Client: I have a nanobody designed against AerA, from Streptomycetaceae. How does the starting design sit on it?

The target sequence is MDNEVRHSVTRIWEDVLRLDDLAAGDNFFELGGHSLSASQVISRIRDSLQVEVSLAAFFEYPTIAELAHFVARQRALAHADGPRREKGEG

The starting nanobody is EVQLVESGGGLVQPGGSLTLSCAASGFTFDDDDRAWYRQAPGKKRELVAGIFIFGIIYYMDSVKGRFTISRDNAKNSVYLQMNSLRAEDTAVYYCAAFDLGPPGERYWGQGTLVTVSS

Modelled complex:
Amino acid sequence: MDNEVRHSVTRIWEDVLRLDDLAAGDNFFELGGHSLSASQVISRIRDSLQVEVSLAAFFEYPTIAELAHFVARQRALAHADGPRREKGEG
Amino acid sequence: EVQLVESGGGLVQPGGSLTLSCAASGFTFDDDDRAWYRQAPGKKRELVAGIFIFGIIYYMDSVKGRFTISRDNAKNSVYLQMNSLRAEDTAVYYCAAFDLGPPGERYWGQGTLVTVSS
């Protein structure tokens, strides 16, 4: 399971929402989140985890567990599309 | 002062329809999020549907295809059309607005009861 990603997402939410001890099932918008704080979370995920999350995707996956799973999948897809290897390079 | 007033709740049979309305006063509809939440007795408040920035519309999975959220900025109002109602939709429905202008404020209505019972 993507514990690294879930840990990172949890810390980002705690920082943006200024809350502590968030659980994987907590819903961003039920915790007081809104479109602006969601954009802040998306920006931090891009910077720290190298995954672009659209606002639409964020709203589709509004719990820590759901979002972390989505981010982990996007990271896996990005690596699958890595550059072609040229045989002249070791 | 900002006030949100819900209306349109009531008793309806399974399969029926209701339209909830939320009229706002003291608040203009620029840069804001609007949402409907619901809370059944003994349960946590949950997000049912929302209209967010850039026109993004959200529905919780259990209401997709049955509920439609809309807004009419000229009337300072938000609506929730609820079709194909089920017993599990029984709850107090709350209108919420979040003013995205700094510092950001969230407002709640007092709620309107929807009871789905045969």
């Amino acid at each position: 399971m993507d514990n690294e990603v879930r840990h990172s997402v949890t810390r980002i939410w705690e920082d943006v929402l200024r809350l502590d001890d968030l659980a994987a099932g907590d819903n961003f918008f039920e915790l007081g989140g809104h479109s602006l704080s969601a954009s802040q979370v998306i920006s931090r995920i891009r910077d720290s985890l190298q995954v672009e999350v659209s606002l639409a995707a964020f709203f589709e996956y509004p719990t820590i567990a759901e979002l972390a799973h989505f981010v982990a999948r996007q990271r896996a897809l990005a690596h699958a599309d890595g550059p072609r290897r040229e045989k002249g390079e070791g | 002062e900002v006030q949100l007033v819900e209306s349109g709740g009531g008793l309806v049979q399974p399969g029926g329809s209701l339209t909830l309305s939320c009229a706002a006063s003291g608040f203009t509809f620029d840069d804001d999020d609007r949402a409907w939440y619901r809370q059944a007795p003994g349960k946590k408040r949950e997000l049912v549907a929302g209209i967010f920035i850039f026109g993004i519309i959200y529905y919780m999975d259990s209401v997709k295809g049955r509920f439609t959220i809309s807004r009419d900025n000229a009337k300072n109002s938000v609506y929730l059309q609820m079709n194909s109602l089920r017993a599990e939709d029984t709850a107090v429905y709350y209108c919420a607005a979040f003013d995205l202008g700094p510092p950001g404020e969230r407002y709640w209505g007092q709620g309107t009861l929807v009871t789905v019972s045969s």

Consultant: It meets a patch of helices and loops with all three CDRs and part of its framework. Residues are numbered sequentially along each chain, not by an antibody scheme. In CDR1, D33 hydrogen-bonds to the backbone and side chain of target S35. In CDR2, F52, I53, F54 and I56 together cover a hydrophobic surface made of target F29, L55 and F59, and the backbone of I53 also bonds to target S35.

In CDR3, F98 and L100 lie against target H34, while R106 rests on target G32 and bonds to the backbone of target F29. Framework Y37 bonds to that backbone too, and framework L47 touches target F29 while its own backbone bonds to target E30. All these structures, and every change in binding, are computed predictions rather than observations.

Client: What happens with D to Q at position 33?

Consultant: Predicted affinity decreases, so the starting design remains the parent sequence, the one on which further substitutions are made. The short aspartate holds target S35 through both backbone and side chain. Glutamine is longer and neutral, and may not reproduce that geometry, though this candidate cannot be placed reliably enough to tell.

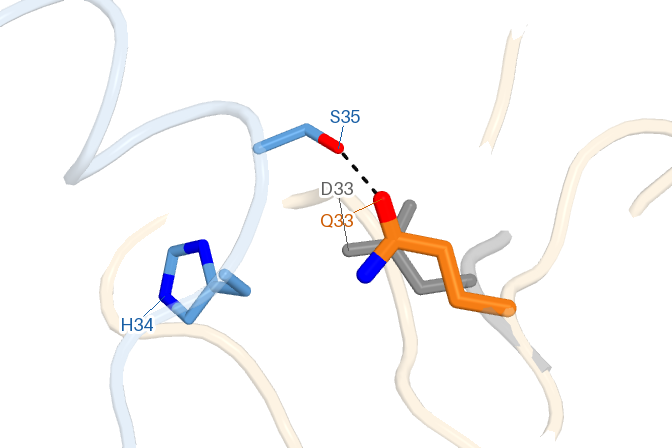
D to Q at position 33 beside target H34 and S35, with the old side chain gray, the new one orange and target residues blue. Dashes in these pictures mark polar contacts in a single prediction; only those that persist from model to model count as bonds in the text.

Client: How about I to F at position 56 with F to P at position 98?

Consultant: The pair is computed to be unfavorable. In the parent sequence, I56 contacts target L55 and F59, and F98 contacts target H34; the new arrangement is uncertain. Phenylalanine could crowd the CDR2 site, or proline could distort the CDR3 backbone, but their effects cannot be separated.

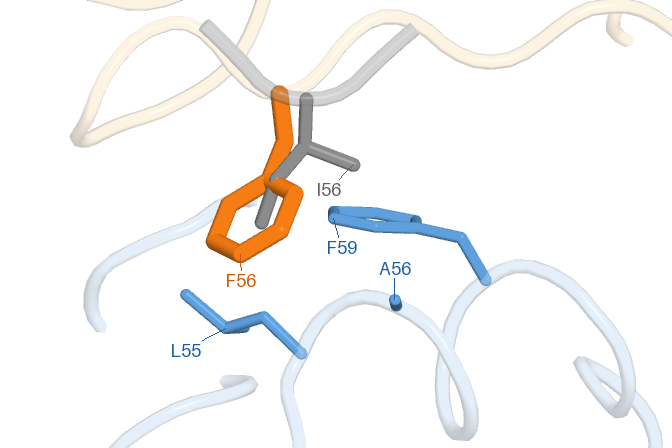
I to F at position 56, with target L55, A56 and F59.

Client: And I to Y at position 53 with I to V at position 56?

Consultant: This lowers predicted affinity. Both isoleucines touch target L55, with I53 also against target S35 and I56 against target F59. There is no dependable model of the new contacts. Tyrosine may be too bulky beside the serine, or valine too short for the hydrophobic surface.

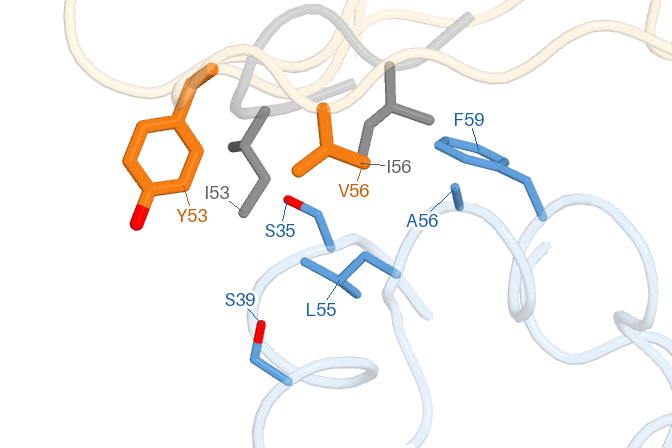
I to Y at position 53 and I to V at position 56, near target S35, L55 and F59.

Client: What about F to K at position 52 and R to N at position 106?

Consultant: Predicted affinity decreases. Binder F52 sits against the rings of target F29 and F59, a setting that probably suits charged lysine poorly. Asparagine may also lack arginine's reach to the backbone of target F29. Both are inferences, since the candidate's placement is unresolved.

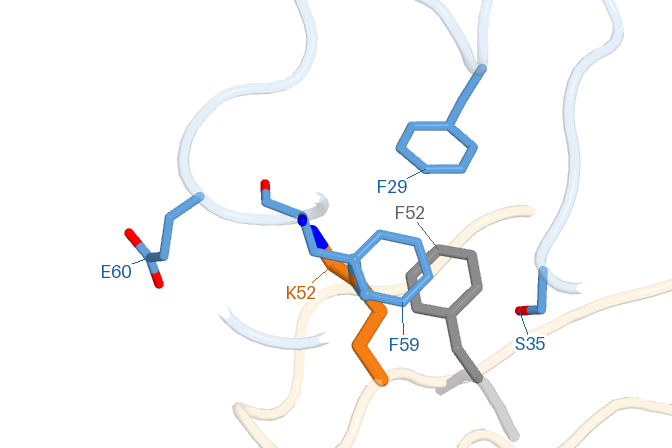
F to K at position 52, with target F29, S35, F59 and E60.

Client: How does I to L at position 53 fare alongside G to V at position 104?

Consultant: Predicted affinity increases, and this candidate becomes the parent sequence. In CDR3, G104 has no steady target contact, whereas valine supplies a small nonpolar side chain against target H34. L53 keeps the backbone hydrogen bond and contact with target S35 but gives up target L55, and binder R106 loosens from target G32. The added histidine contact plausibly outweighs those losses, although neither substitution is tested alone.

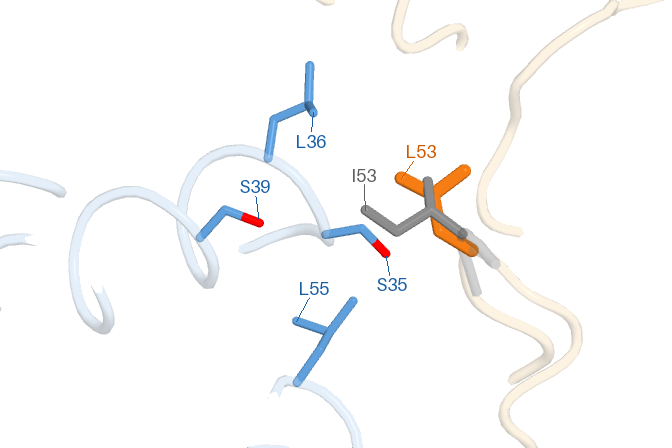
I to L at position 53, with target S35, L36, S39 and L55.

Client: What comes of F to Y at position 52 with L to V at position 100?

Consultant: The combination is computed to be strongly unfavorable. In the parent sequence, F52 meets target F29 and F59, while L100 spans target H34 and L36. Tyrosine adds a hydroxyl and valine shortens the side chain's reach. Without a trustworthy structure, this candidate cannot show which matters.

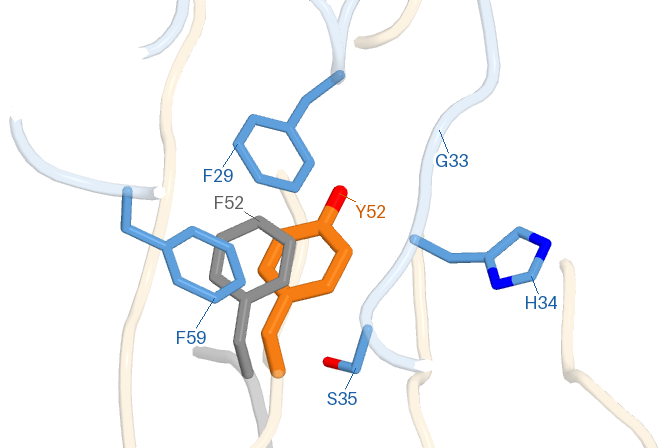
F to Y at position 52, near target F29, S35 and F59.

Client: And L to R at position 100 by itself?

Consultant: Predicted affinity decreases sharply, and here a single substitution is responsible. Leucine offers a compact nonpolar surface to target H34 and L36. Where arginine would lie is unclear, but its length and charge probably make it a poor fit there.

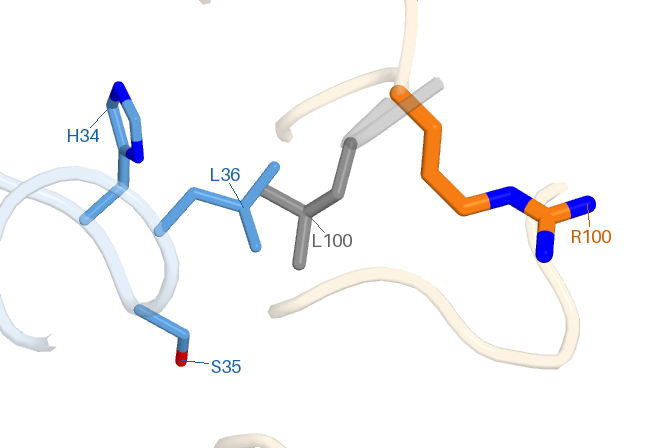
L to R at position 100, overlaid on the parent sequence's pose, with target H34, S35 and L36.

Client: What about I to L at position 56 with R to Y at position 106?

Consultant: That is computed to be unfavorable, and the contacts do not explain why. L56 touches target L55, A56 and F59 just as isoleucine does. Where R106 only grazes target G32, tyrosine bonds to that residue's backbone and both bonds to and leans on target H34. More contacts need not mean higher predicted affinity.

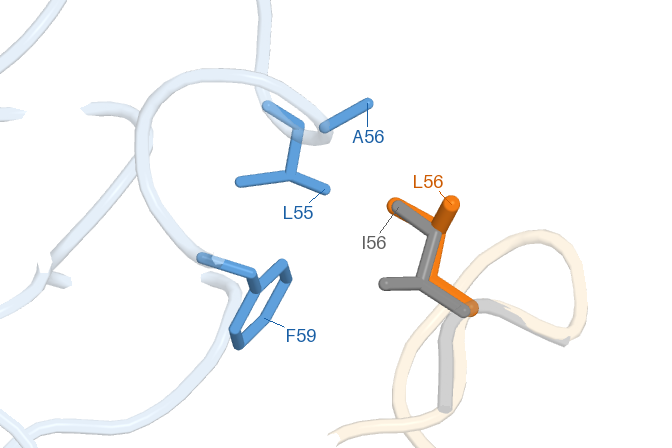
I to L at position 56, with target L55, A56 and F59.

Client: Suppose I to L at position 56 comes with L to N at position 53 instead?

Consultant: Predicted affinity again decreases. N53 retains the backbone bond and contact with target S35, and L56 keeps isoleucine's partners, so no lost contact accounts for it. Both candidates with L56 fall behind, hinting that isoleucine's branching fits better, but each carries another substitution.

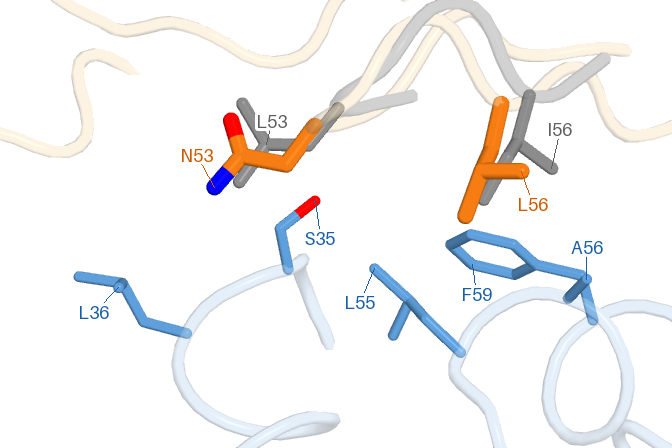
L to N at position 53 and I to L at position 56, near target S35, L55, A56 and F59.

Client: How about I to N at position 56 and R to K at position 106?

Consultant: Together they are computed to be unfavorable. Polar N56 keeps target F59 but loses target L55 and A56, while K106 gains a hydrogen bond to the backbone of target G32. The lost hydrophobic coverage may cost more than that bond returns.

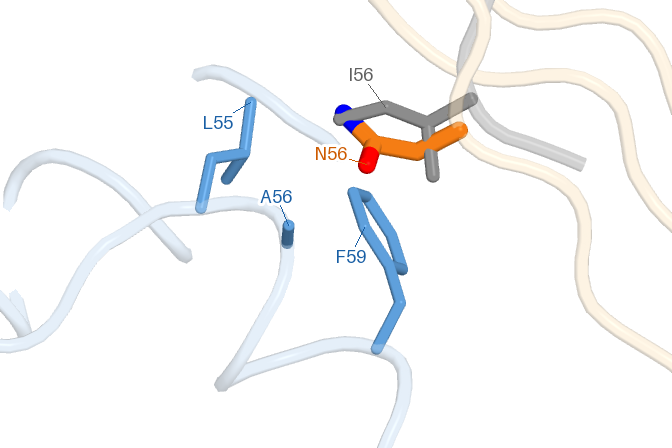
I to N at position 56, with target L55, A56 and F59.

Client: What does D to N at position 31 do?

Consultant: It increases predicted affinity and joins the parent sequence. Neither residue at this CDR1 position makes a lasting target contact, so direct interactions offer no explanation. Removing a negative charge from a run of aspartates might ease repulsion within the loop or with the target.

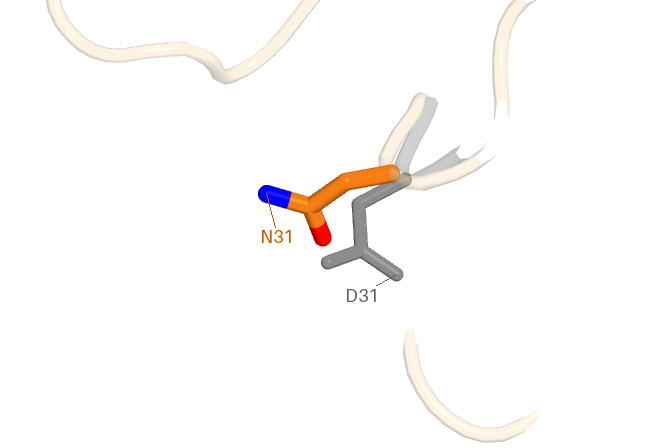
D to N at position 31, with no target residue close enough to be drawn.

Client: And D to N at position 33 with F to T at position 98?

Consultant: There is a large decrease in predicted affinity, and no reliable bound arrangement emerges. Asparagine is about the size of aspartate, but lacks its charge and swaps an acceptor oxygen for a donor group, which could upset the bonds to target S35. Threonine also replaces the ring against target H34 with a small polar group. Either could contribute.

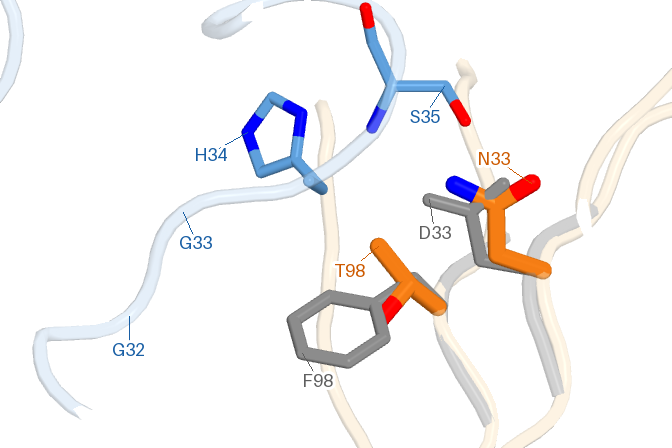
D to N at position 33 and F to T at position 98, overlaid on the parent sequence's pose, with target G32, G33, H34 and S35.

Client: What happens with L to Y at position 100 and R to T at position 106?

Consultant: This candidate is computed to be highly unfavorable, with its contacts unresolved. In the parent sequence, L100 lies against target H34 and L36, while R106 merely brushes target G32. A bulky tyrosine fitting poorly would agree with the arginine result at position 100, though threonine may share the cost.

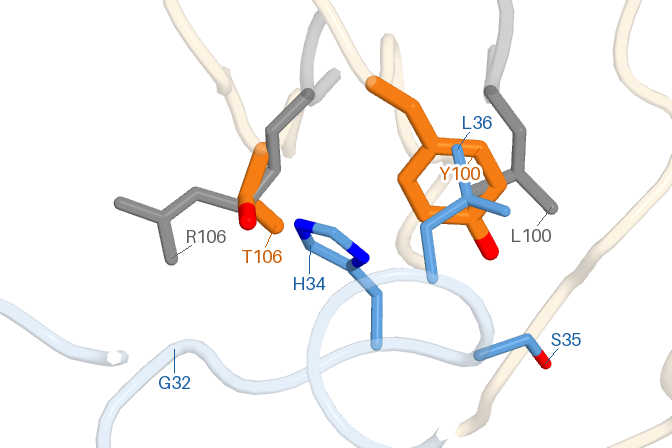
L to Y at position 100 and R to T at position 106, overlaid on the parent sequence's pose, with target G32, H34, S35 and L36.

Client: What about G to D at position 55 with F to V at position 98?

Consultant: The pair is computed to be favorable, and both enter the parent sequence. V98 maintains the contact with target H34, so that contact needs no aromatic ring. Binder position 55, in CDR2, has no steady target partner before or after. Binder R106 gains a bond to the backbone of target G33, perhaps because the smaller valine lets CDR3 settle differently, but an indirect effect of the aspartate is also possible.

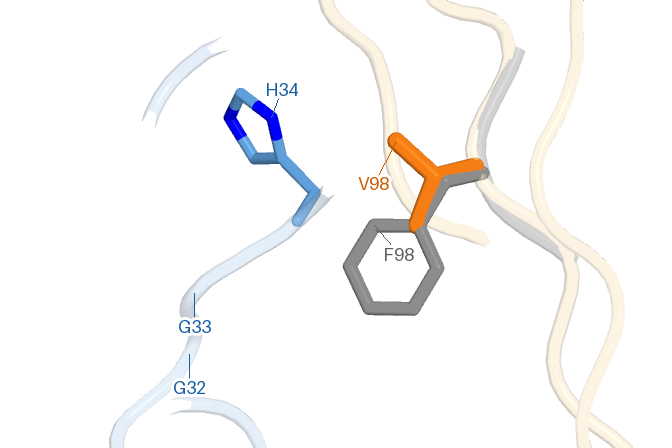
F to V at position 98, with target G32, G33 and H34.

Client: And F to Y at position 52 on its own?

Consultant: Predicted affinity is essentially unchanged, and the parent sequence keeps phenylalanine. Tyrosine preserves the ring contacts with target F29 and F59, and binder L47 gains some packing against target E30. This suggests that valine at position 100 is the costlier half of the earlier pair, although the surrounding sequence now differs.

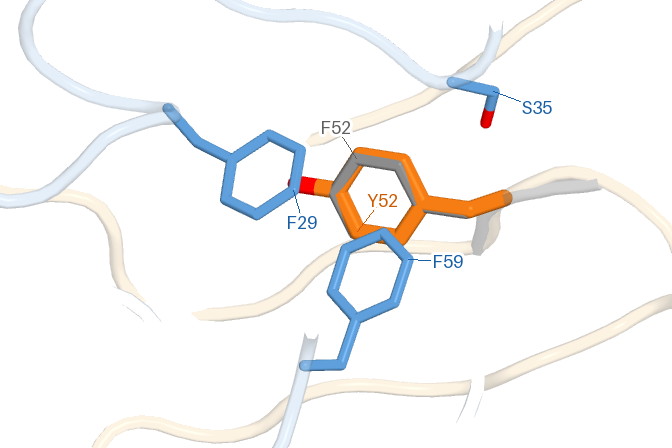
F to Y at position 52, with target F29, S35 and F59.

Client: How does F to L at position 52 do with V to Q at position 98?

Consultant: Predicted affinity decreases steeply. Leucine removes the aromatic face presented to target F29 and F59, and glutamine puts a longer, polar chain where valine meets target H34. Either might disturb the fit, but the modelled complex is too uncertain to say.

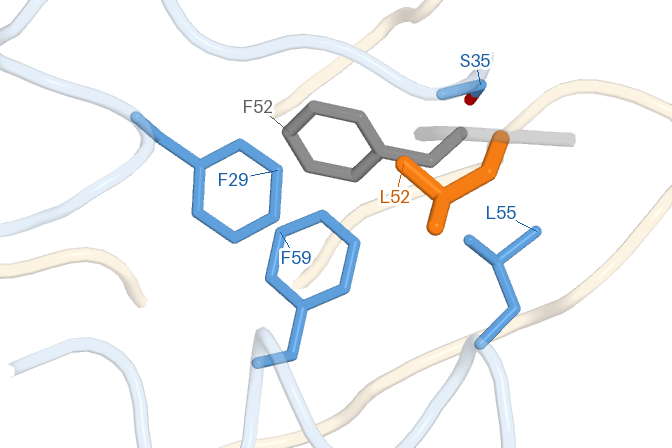
F to L at position 52, with target F29, S35, L55 and F59.

Client: What about L to Q at position 53 and L to W at position 100?

Consultant: They are computed to be very unfavorable. In the parent sequence, L53 adjoins target S35, and L100 nestles against target H34, S35 and L36. The candidate has no well-defined placement. Tryptophan may be too large, in keeping with the other replacements of L100, but glutamine's share is unknown.

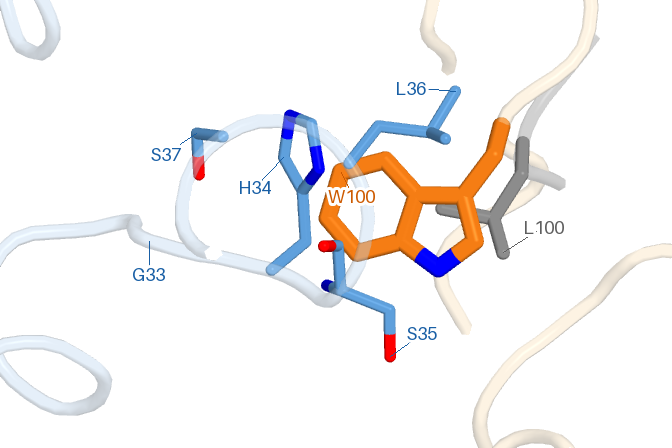
L to W at position 100, overlaid on the parent sequence's pose, near target H34, S35 and L36.

Client: And V to G at position 104 with R to F at position 106?

Consultant: Predicted affinity decreases, so the parent sequence stands. Glycine keeps only a trace of valine's contact with target H34. F106 lies against target G32 and H34 but cannot make arginine's hydrogen bonds to the backbone of target G32 and G33. Binder P102 picks up target L36, yet the new contacts apparently do not compensate.

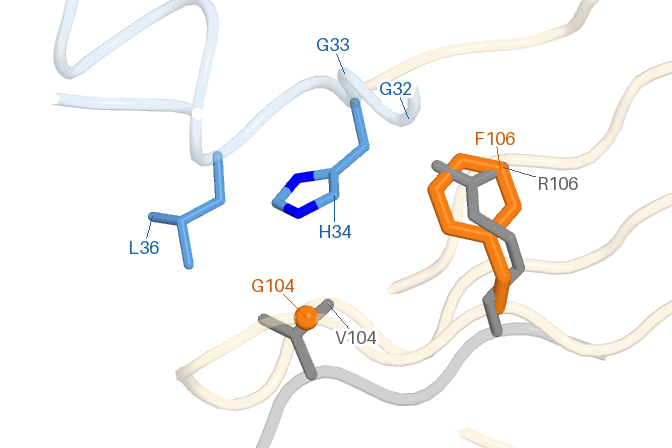
V to G at position 104 and R to F at position 106, with target G32, G33, H34 and L36.

Client: Which design comes out best overall?

Consultant: The one combining D to N at position 31, I to L at position 53, G to D at position 55, F to V at position 98 and G to V at position 104. Its predicted affinity is far above the starting design's, and its interface is modelled with confidence.

Its sequence is EVQLVESGGGLVQPGGSLTLSCAASGFTFDNDDRAWYRQAPGKKRELVAGIFLFDIIYYMDSVKGRFTISRDNAKNSVYLQMNSLRAEDTAVYYCAAVDLGPPVERYWGQGTLVTVSS

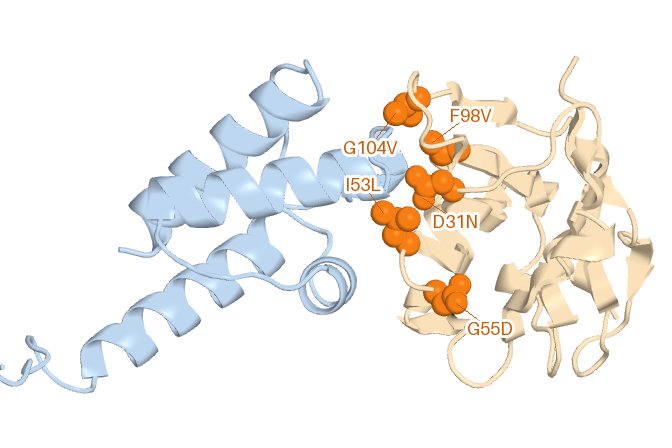
The whole final complex, with the target pale blue, the binder pale orange and side chains that differ from the start as orange spheres.

Client: So what does this target want from a binder?

Consultant: The predictions favor hydrogen bonds to target S35, flanked by closely fitted hydrophobic side chains. Binder D33 and the backbone at position 53 supply those bonds. For target F29, L55, A56 and F59, they favor phenylalanine or tyrosine at binder position 52 and isoleucine at 56, supported by binder F54, Y37 and L47, which are never varied.

Around target H34, they favor compact aliphatic residues: leucine at binder position 100, with valines at 98 and 104. Arginine at 106 adds bonds to the backbone of the neighboring target glycines. Away from the contacts, asparagine is preferred to aspartate at binder position 31.

The clearest things to avoid in the binder are glutamine at 33 and arginine at 100, each computed to be unfavorable alone. Paired substitutions argue less directly against other replacements of L100, nonaromatic residues at 52, and polar residues at 53, 56 or 98.